Researcher: The target is a TipAS antibiotic-recognition domain-containing protein from Streptomycetaceae, possibly just one domain of it.

Its sequence is: MKFWGSKKKLPTPTEDAAVAARLVEGWFRSMDPSAAADLTRRWEQSGRLDPDEARRFAAWHRERVRLYMLNATTSDGPSTQRGSPEDFERFRTEALSVAEDLGALGRWLKAEGYE

The starting nanobody is: QVQLQESGGGLVQPGGSLRLSCAASGDFILLEKVGWYRQSPGKQRELVATISLDGSTYHVYSVKGRFTISRENAKNAWYLQMNSLKPEDTGVYYCHALDFKGRESWGQGTQVTVSS

The two are predicted to dock like this:
């Protein structure tokens, strides 16, 4: 059966890698700057994580998935001032965007052999 | 968009205490790192303290042992307990948030004045 207005193509490994790179760099920014300096330098030089770094980043990813599930399933969400249907839709759009990034990161971790 | 609102600033004598609060609202789901910065007149804004989503904290040396940052993830709020205040702590205090995508948000600032 043919579907008119075909679904958007599934994310490619190149698209997932771009998302993952932004999230790796976000992970560095979430650390104490002194802790991040060597990681940032190595990442900029190679585009890869060593086994210890990869394990730590995979753990970081798993915790964000857990926290996302908690926040996305609560009746109040992470915002305390959401009151209109438009406010709810903006929150929902943000939640879906974060879920897409978490998914891209999960696929990238597997593809790189880090998990 | 994340909106941040500070409260709790004011005038206090040296040795006194204040507690600053920041409330986040708007379109967000994960705030990776939140914290407080301050700015004295004629100086650059400086980091005071941060707390990560997983509870890890950092305090700049000049406030370590006197200030304590804390966070209530369920309320999307964080706090700076400021004890043993000194005149050099005077300035405008800004709450700050870094979200999961690396976007930064700032509050409008609350004045803290430590004077006899």
């Amino acid at each position: 059966m043919k579907f008119w207005g075909s679904k958007k193509k599934l994310p490619t490994p190149t698209e997932d890698a771009a998302v993952a790179a932004r999230l790796v760099e976000g992970w560095f920014r979430s650390m104490d700057p002194s802790a991040a300096a060597d990681l940032t330098r190595r990442w900029e030089q190679s585009g890869r994580l060593d086994p210890d770094e990869a394990r730590r980043f995979a753990a970081w990813h798993r915790e964000r998935v857990r926290l996302y599930m908690l926040n996305a399933t609560t009746s109040d969400g992470p915002s305390t001032q959401r009151g209109s249907p438009e406010d709810f839709e903006r929150f929902r759009t943000e939640a879906l965007s974060v879920a897409e990034d978490l998914g891209a990161l999960g696929r990238w971790l597997k593809a790189e052999g880090y998990e | 968009q994340v909106q941040l609102q500070e409260s709790g600033g004011g005038l206090v004598q040296p040795g006194g205490s204040l507690r600053l609060s920041c409330a986040a609202s708007g379109d967000f789901i994960l705030l990776e790192k939140v914290g407080w910065y301050r700015q004295s007149p004629g100086k650059q804004r400086e980091l005071v303290a941060t707390i990560s989503l997983d509870g890890s904290t950092y305090h700049v040396y000049s406030v370590k042992g006197r200030f304590t940052i804390s966070r209530e993830n369920a309320k999307n709020a964080w706090y700076l307990q400021m004890n043993s205040l000194k005149p050099e702590d005077t300035g405008v205090y800004y709450c700050h948030a870094l979200d999961f995508k690396g976007r930064e948000s700032w509050g409008q600032g609350t004045q803290v004045t430590v004077s006899s």

How does it sit?

Modeller: All structures and binding effects here are predictions from modelled interfaces, not measurements. Numbering runs sequentially along each chain, without an antibody scheme. The nanobody meets a mostly helical surface, chiefly through CDR1 and CDR3. Binder I29 nestles among target Y68, N71, A72, F91, A95 and V98, and binder F100 among target L23, W60, R64, V98 and L102. Salt bridges join binder D27, E32, K101 and R103 to target R90, R64, D101 and E94, respectively.

Researcher: The first round makes S56K in CDR2 and E104D in CDR3, where neither old residue holds a steady contact. How would you categorise the pair?

Modeller: Affinity-enhancing, by prediction, so it becomes the current lead. Binder D104 forms a salt bridge with target R29, whose backbone also gains a hydrogen bond from binder G102. K56 finds no steady partner. The shorter acid may place its charge better, but neither edit is tested alone.

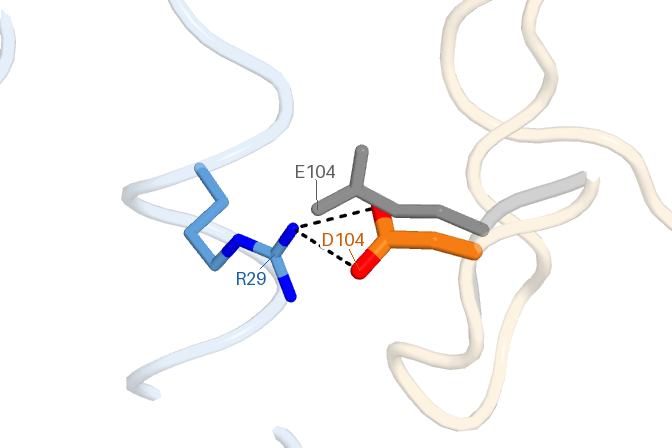
E104D beside target R29, with the old side chain gray, the new one orange and target residues blue. Here and below, any dashes link polar atoms that lie close in one sampled model; only those that persist from model to model count as bonds in the text.

Researcher: Next is F28L in CDR1, where the phenylalanine rests on target P78. Stronger or weaker than the current lead?

Modeller: Much weaker, as modelled. Leucine makes no steady contact, binder D27 loses target R90, and binder I29 loses its backbone hydrogen bond to target N71. The ring probably helps position the whole loop.

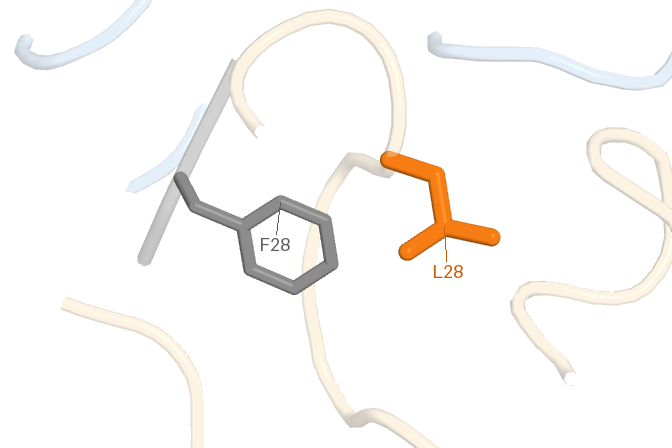
F28L, with the old binder laid onto the new pose and no target residue close enough to draw.

Researcher: Does binding survive I29R, G102A and D104E intact? I29 occupies the hydrophobic patch around target F91, while the other two engage target R29.

Modeller: No, it is predicted to weaken. The pose shifts, and the new arginine lies against target E94 instead. Binder A102 meets target R22 and L23, and E104 keeps the salt bridge. Vacating the patch is a plausible cost, though the edits are confounded.

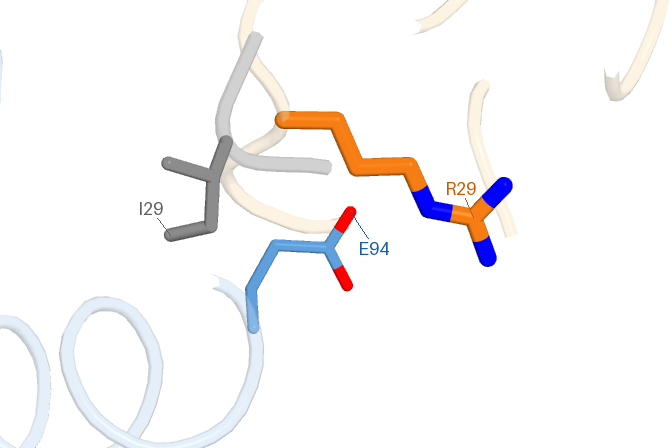
I29R near target E94, with the old binder laid onto the new pose.

Researcher: How would you categorise G102L alone? That glycine's backbone bonds to target R29.

Modeller: Affinity-reducing, in the prediction. Leucine keeps the bond and reaches target L23, G26 and R64, but the pose moves and CDR1 loses contacts with target R90 and A95. So much bulk may push the binder out of position.

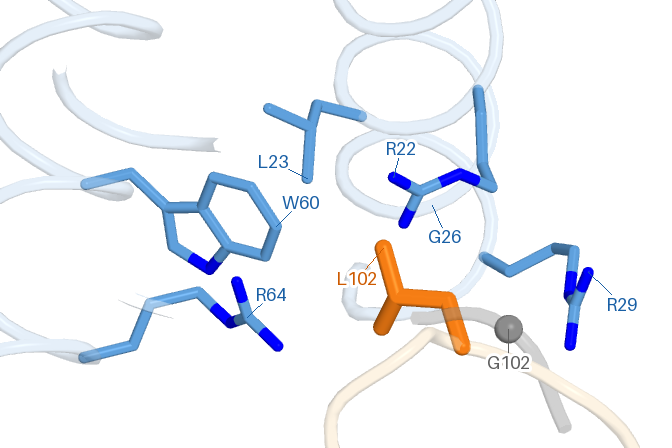
G102L among target R22, L23, G26, R29, W60 and R64.

Researcher: Binder G26, in CDR1, only grazes target P78 and S79. Is G26Q stronger or weaker?

Modeller: Weaker, as computed. Glutamine merely brushes target R82 and F91, while binder I29 and F100 both lose target V98. Glycine may permit a backbone shape that suits the loop.

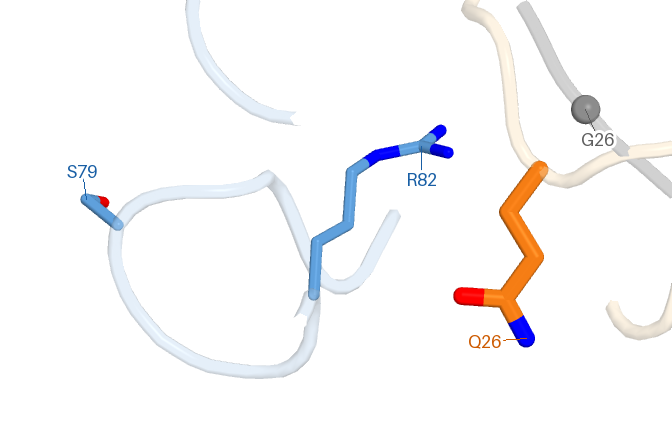
G26Q near target S79 and R82.

Researcher: Binder F100 sits in the pocket around target L23, W60 and V98. Does binding survive F100Y intact?

Modeller: No, predicted binding falls sharply, and no reliable pose emerges. Tyrosine adds just a hydroxyl, so the pocket may lack room or a hydrogen-bond partner for it.

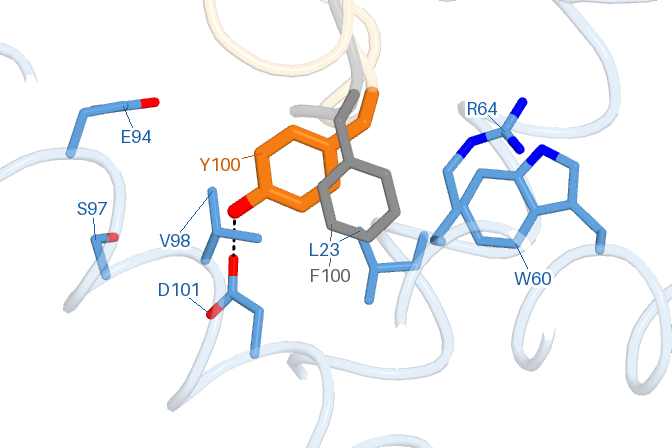
F100Y with target L23, W60, R64, E94, S97, V98 and D101.

Researcher: Categorise Y58L in CDR2, where the tyrosine skims target D32.

Modeller: Affinity-neutral, by prediction, so the current lead stays. Leucine skims the same residue, suggesting that the ring contributes little at this edge.

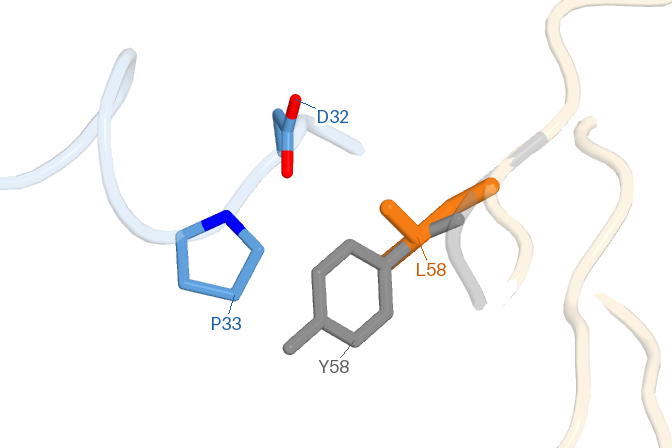
Y58L beside target D32 and P33.

Researcher: This round combines F28P, I29N and L53T. The old residues touch, respectively, target P78, the patch around F91, and R64 and L67. Stronger or weaker?

Modeller: Predicted to be weaker. In a shifted pose, binder P28 touches target R90, binder D27 loses its salt bridge there, and N29 and T53 have no steady partners. Lost hydrophobic packing probably matters, but no single edit can be blamed.

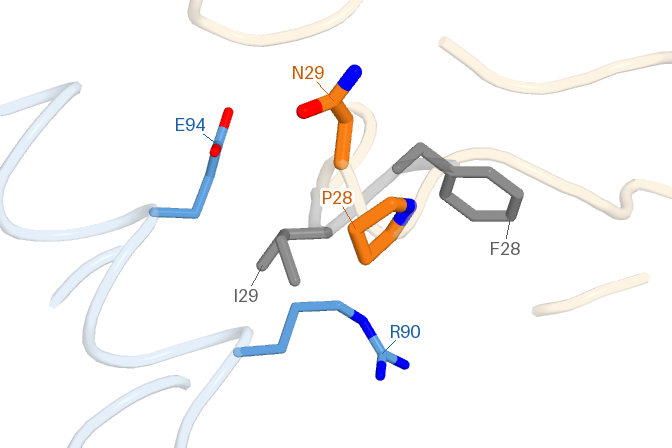
I29N and F28P near target R90 and E94, with the old binder laid onto the new pose.

Researcher: Binder L98 leans on target R29, and binder D104 pairs with its charge. Does binding survive L98R with D104G intact?

Modeller: No, it weakens greatly in the model, with no dependable pose. Adding a positive charge beside that arginine while removing its acidic partner could make the approach repulsive.

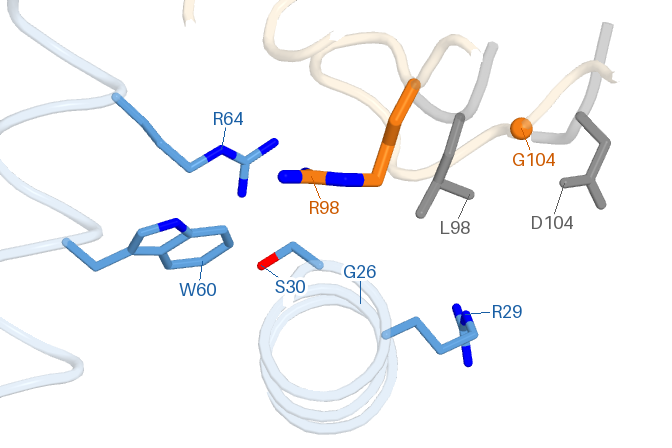
L98R and D104G with target G26, R29, S30, W60 and R64.

Researcher: Categorise I29M. The isoleucine contacts target Y68, F91, A95 and V98, and its backbone bonds to N71.

Modeller: Affinity-enhancing, as predicted, and it becomes the current lead. Methionine retains only target Y68, but the pose shifts: binder F28 gains target N71, and binder D99 moves away from the like charge of target E94. A flexible, unbranched chain may let the loop settle, though its own contacts don't explain the gain.

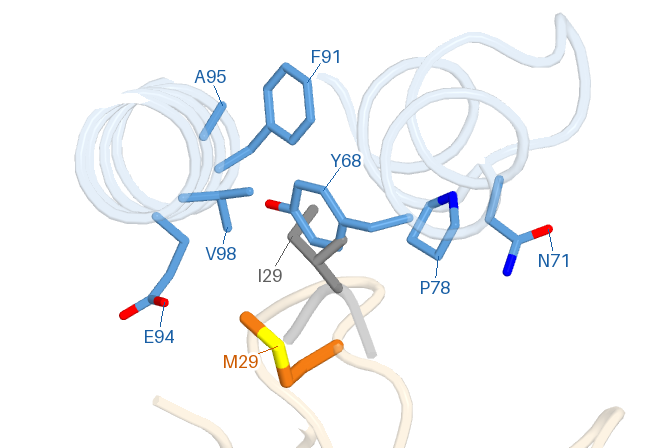
I29M with target Y68, N71, P78, F91, E94, A95 and V98.

Researcher: Now G26E, E32M and K101I. Binder G26 grazes target R90, binder E32 pairs with target R64, and binder K101 bonds to target R22, S97 and D101. Stronger or weaker?

Modeller: Far weaker, by prediction, and without a trustworthy pose. Removing two salt bridges is a likely cause, although losing the glycine could contribute.

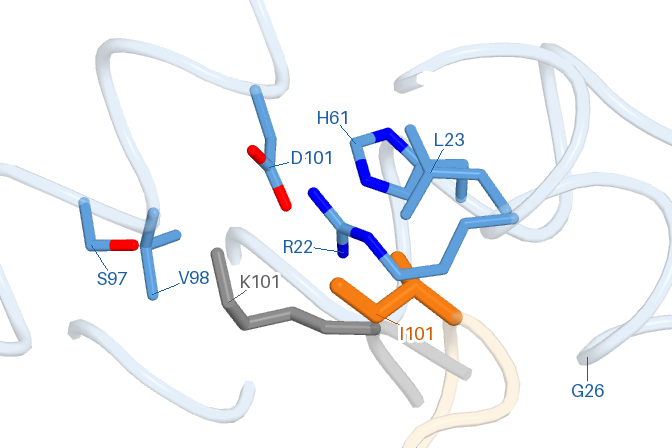
K101I laid onto the earlier design's pose, near target R22, L23, G26, H61, S97, V98 and D101.

Researcher: Binder M29 rests against target Y68. Does binding survive M29V intact?

Modeller: No, the predicted loss is large. Valine contacts target E94, A95 and V98 and bonds to N71 through its backbone, but the pose shifts and binder F28 loses target N71 and P78. Valine trails the similarly branched isoleucine too, so length may matter as well as flexibility.

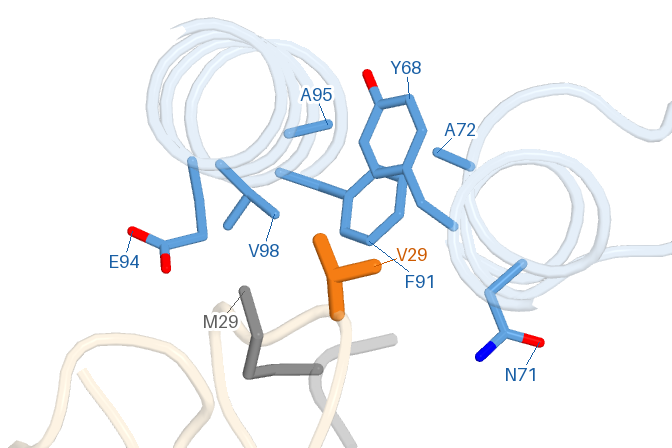
M29V with target Y68, N71, A72, F91, E94, A95 and V98.

Researcher: Categorise H96D with L98W. Binder H96 brushes target R29, and binder L98 lies against it.

Modeller: Strongly affinity-reducing, as computed. The aspartate finds no steady partner. Tryptophan still touches target R29, but the binder shifts and its F28 again loses target N71 and P78. The large ring may act as a wedge, though either edit could be responsible.

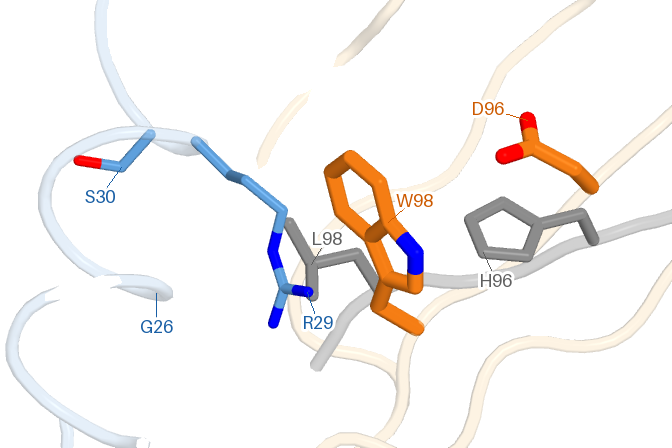
L98W and H96D near target G26, R29 and S30.

Researcher: In the current lead, F100 touches target H61, R64, Y68 and V98. Is F100I stronger or weaker?

Modeller: Weaker, in the prediction. Isoleucine contacts target W60, R64 and V98, but no longer H61 or Y68. It suits the hydrophobic setting, yet probably fills it less well than a flat ring.

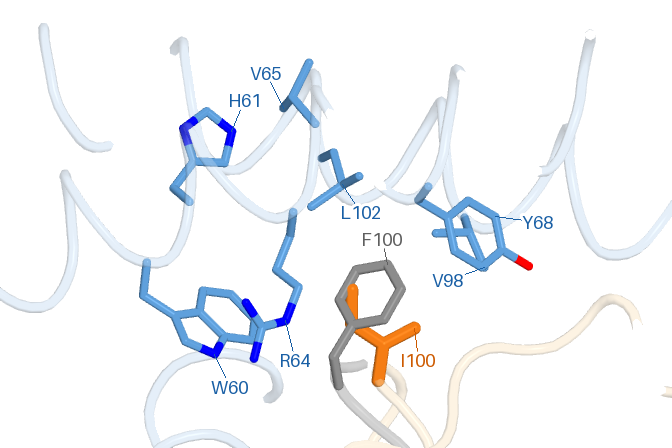
F100I among target W60, H61, R64, V65, Y68, V98 and L102.

Researcher: Does binding survive F100Q with K101Q intact? They replace that ring and the lysine bonded to target R22, S97 and D101.

Modeller: No, modelled binding drops steeply. Binder Q100 touches only target R64, and Q101 keeps only a backbone bond to target R22. Neutral amides seem to replace neither the packing nor the charge.

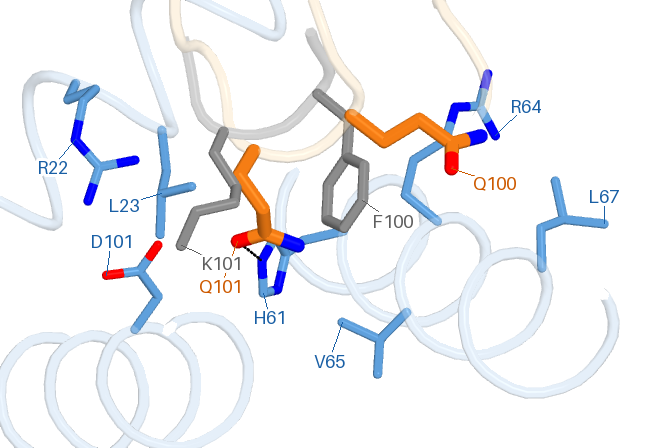
K101Q and F100Q with target R22, L23, H61, R64, V65, L67 and D101.

Researcher: Categorise K101F, which changes just that lysine, the partner of target S97 and D101.

Modeller: Strongly affinity-reducing, by prediction. In a shifted pose the ring finds target L23, Y68 and V98, but the S97 bonds and D101 salt bridge disappear. Extra hydrophobic contact apparently cannot make up for them.

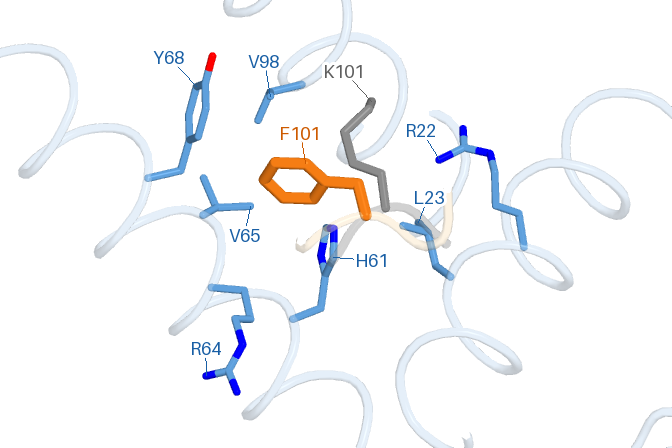
K101F with target R22, L23, H61, R64, V65, Y68 and V98.

Researcher: Next come K33S, Y58N and G102A. Binder K33 touches target S30 and bonds to the backbone of target R29 and M31. Y58 has no steady contact, and G102 grazes target R22, G26 and R29. Stronger or weaker?

Modeller: Stronger, as modelled, making this the current lead. Binder S33 keeps target S30, binder N58 bonds to target M31's backbone and touches P33, and A102 still only grazes. Binder F28 gains target E94, A95 and a backbone bond to N71. Smaller polar residues may allow closer seating, but the credit cannot be divided.

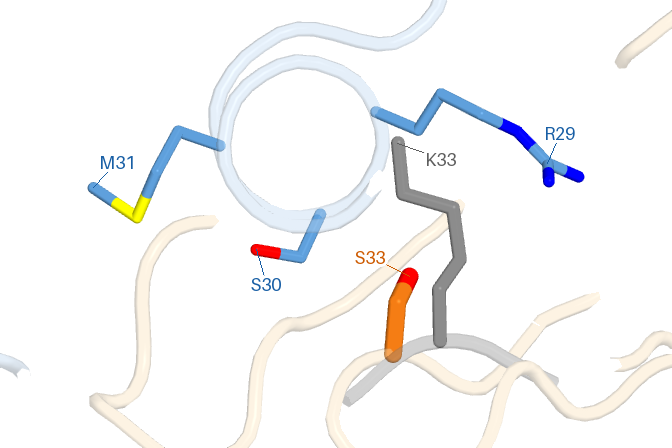
K33S beside target R29, S30 and M31.

Researcher: Binder L30 lies on target L67 and Y68, with a backbone bond to the latter, and binder D104 pairs with target R29. Does binding survive L30V with D104L intact?

Modeller: No, it is predicted to weaken greatly, in a different pose. Valine touches target N71 instead, and leucine meets target R29 without a salt bridge. Shorter reach and lost charge could both contribute.

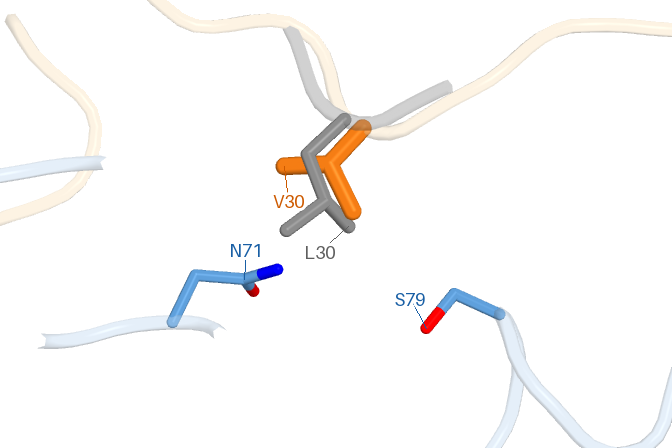
L30V near target N71 and S79, with the old binder laid onto the new pose.

Researcher: Categorise S52Q, L98Y and R103N. Binder S52 brushes target S30, binder L98 touches target R29 and S30, and binder R103 pairs with target E94.

Modeller: Strongly affinity-reducing, as computed. Binder Q52 hydrogen-bonds to target E63, and Y98 to the backbone of target G26 and W27. But N103 has no steady partner, the pose shifts, and binder F28 loses target Y68 and N71. The new bonds seem to come at the expense of the existing fit.

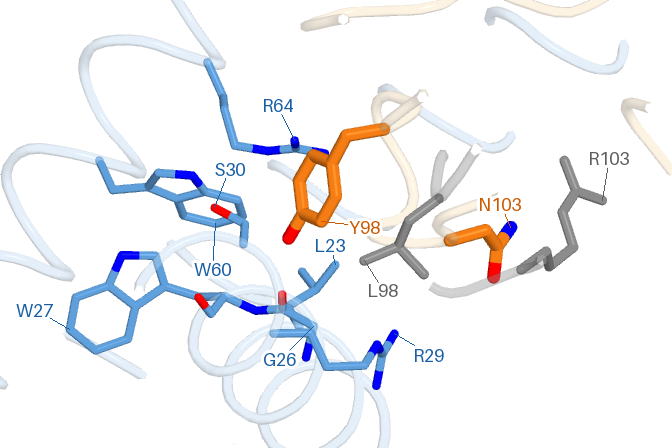
L98Y and R103N with target L23, G26, W27, R29, S30, W60 and R64.

Researcher: Which design is best overall?

Modeller: The one carrying I29M, K33S, S56K, Y58N, G102A and E104D. It has a confidently modelled interface and far better predicted binding than the start.

Its sequence is: QVQLQESGGGLVQPGGSLRLSCAASGDFMLLESVGWYRQSPGKQRELVATISLDGKTNHVYSVKGRFTISRENAKNAWYLQMNSLKPEDTGVYYCHALDFKARDSWGQGTQVTVSS

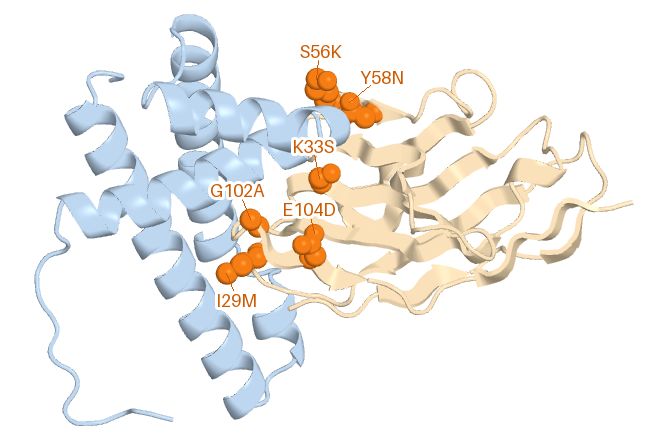
The whole final complex, with the target pale blue, the binder pale orange and side chains that differ from the start as orange spheres.

Researcher: What does this target want from a binder?

Modeller: The predictions favor two phenylalanine anchors. Binder F28 ends up in the patch around target Y68, F91, A95 and V98, flanked by flexible M29 and by L30. Binder F100 fills the pocket around target L23, W60 and L102.

Around them, the models favor complementary charges: binder D27 for target R90, E32 and D54 for target R64, K101 for target D101, R103 for target E94, and D104 for target R29. K101 has the clearest support, being the only one of these whose charge is removed alone. Binder S33, N58 and A102 are favored as a group.

The predictions discourage replacing either anchor, even conservatively, or giving up glycine at binder position 26. They also count against valine at 29, leucine at 102 and, on evidence from combined edits only, polar residues at 29 and bulky or positive ones at 98. New contacts often fail to help when they displace CDR1.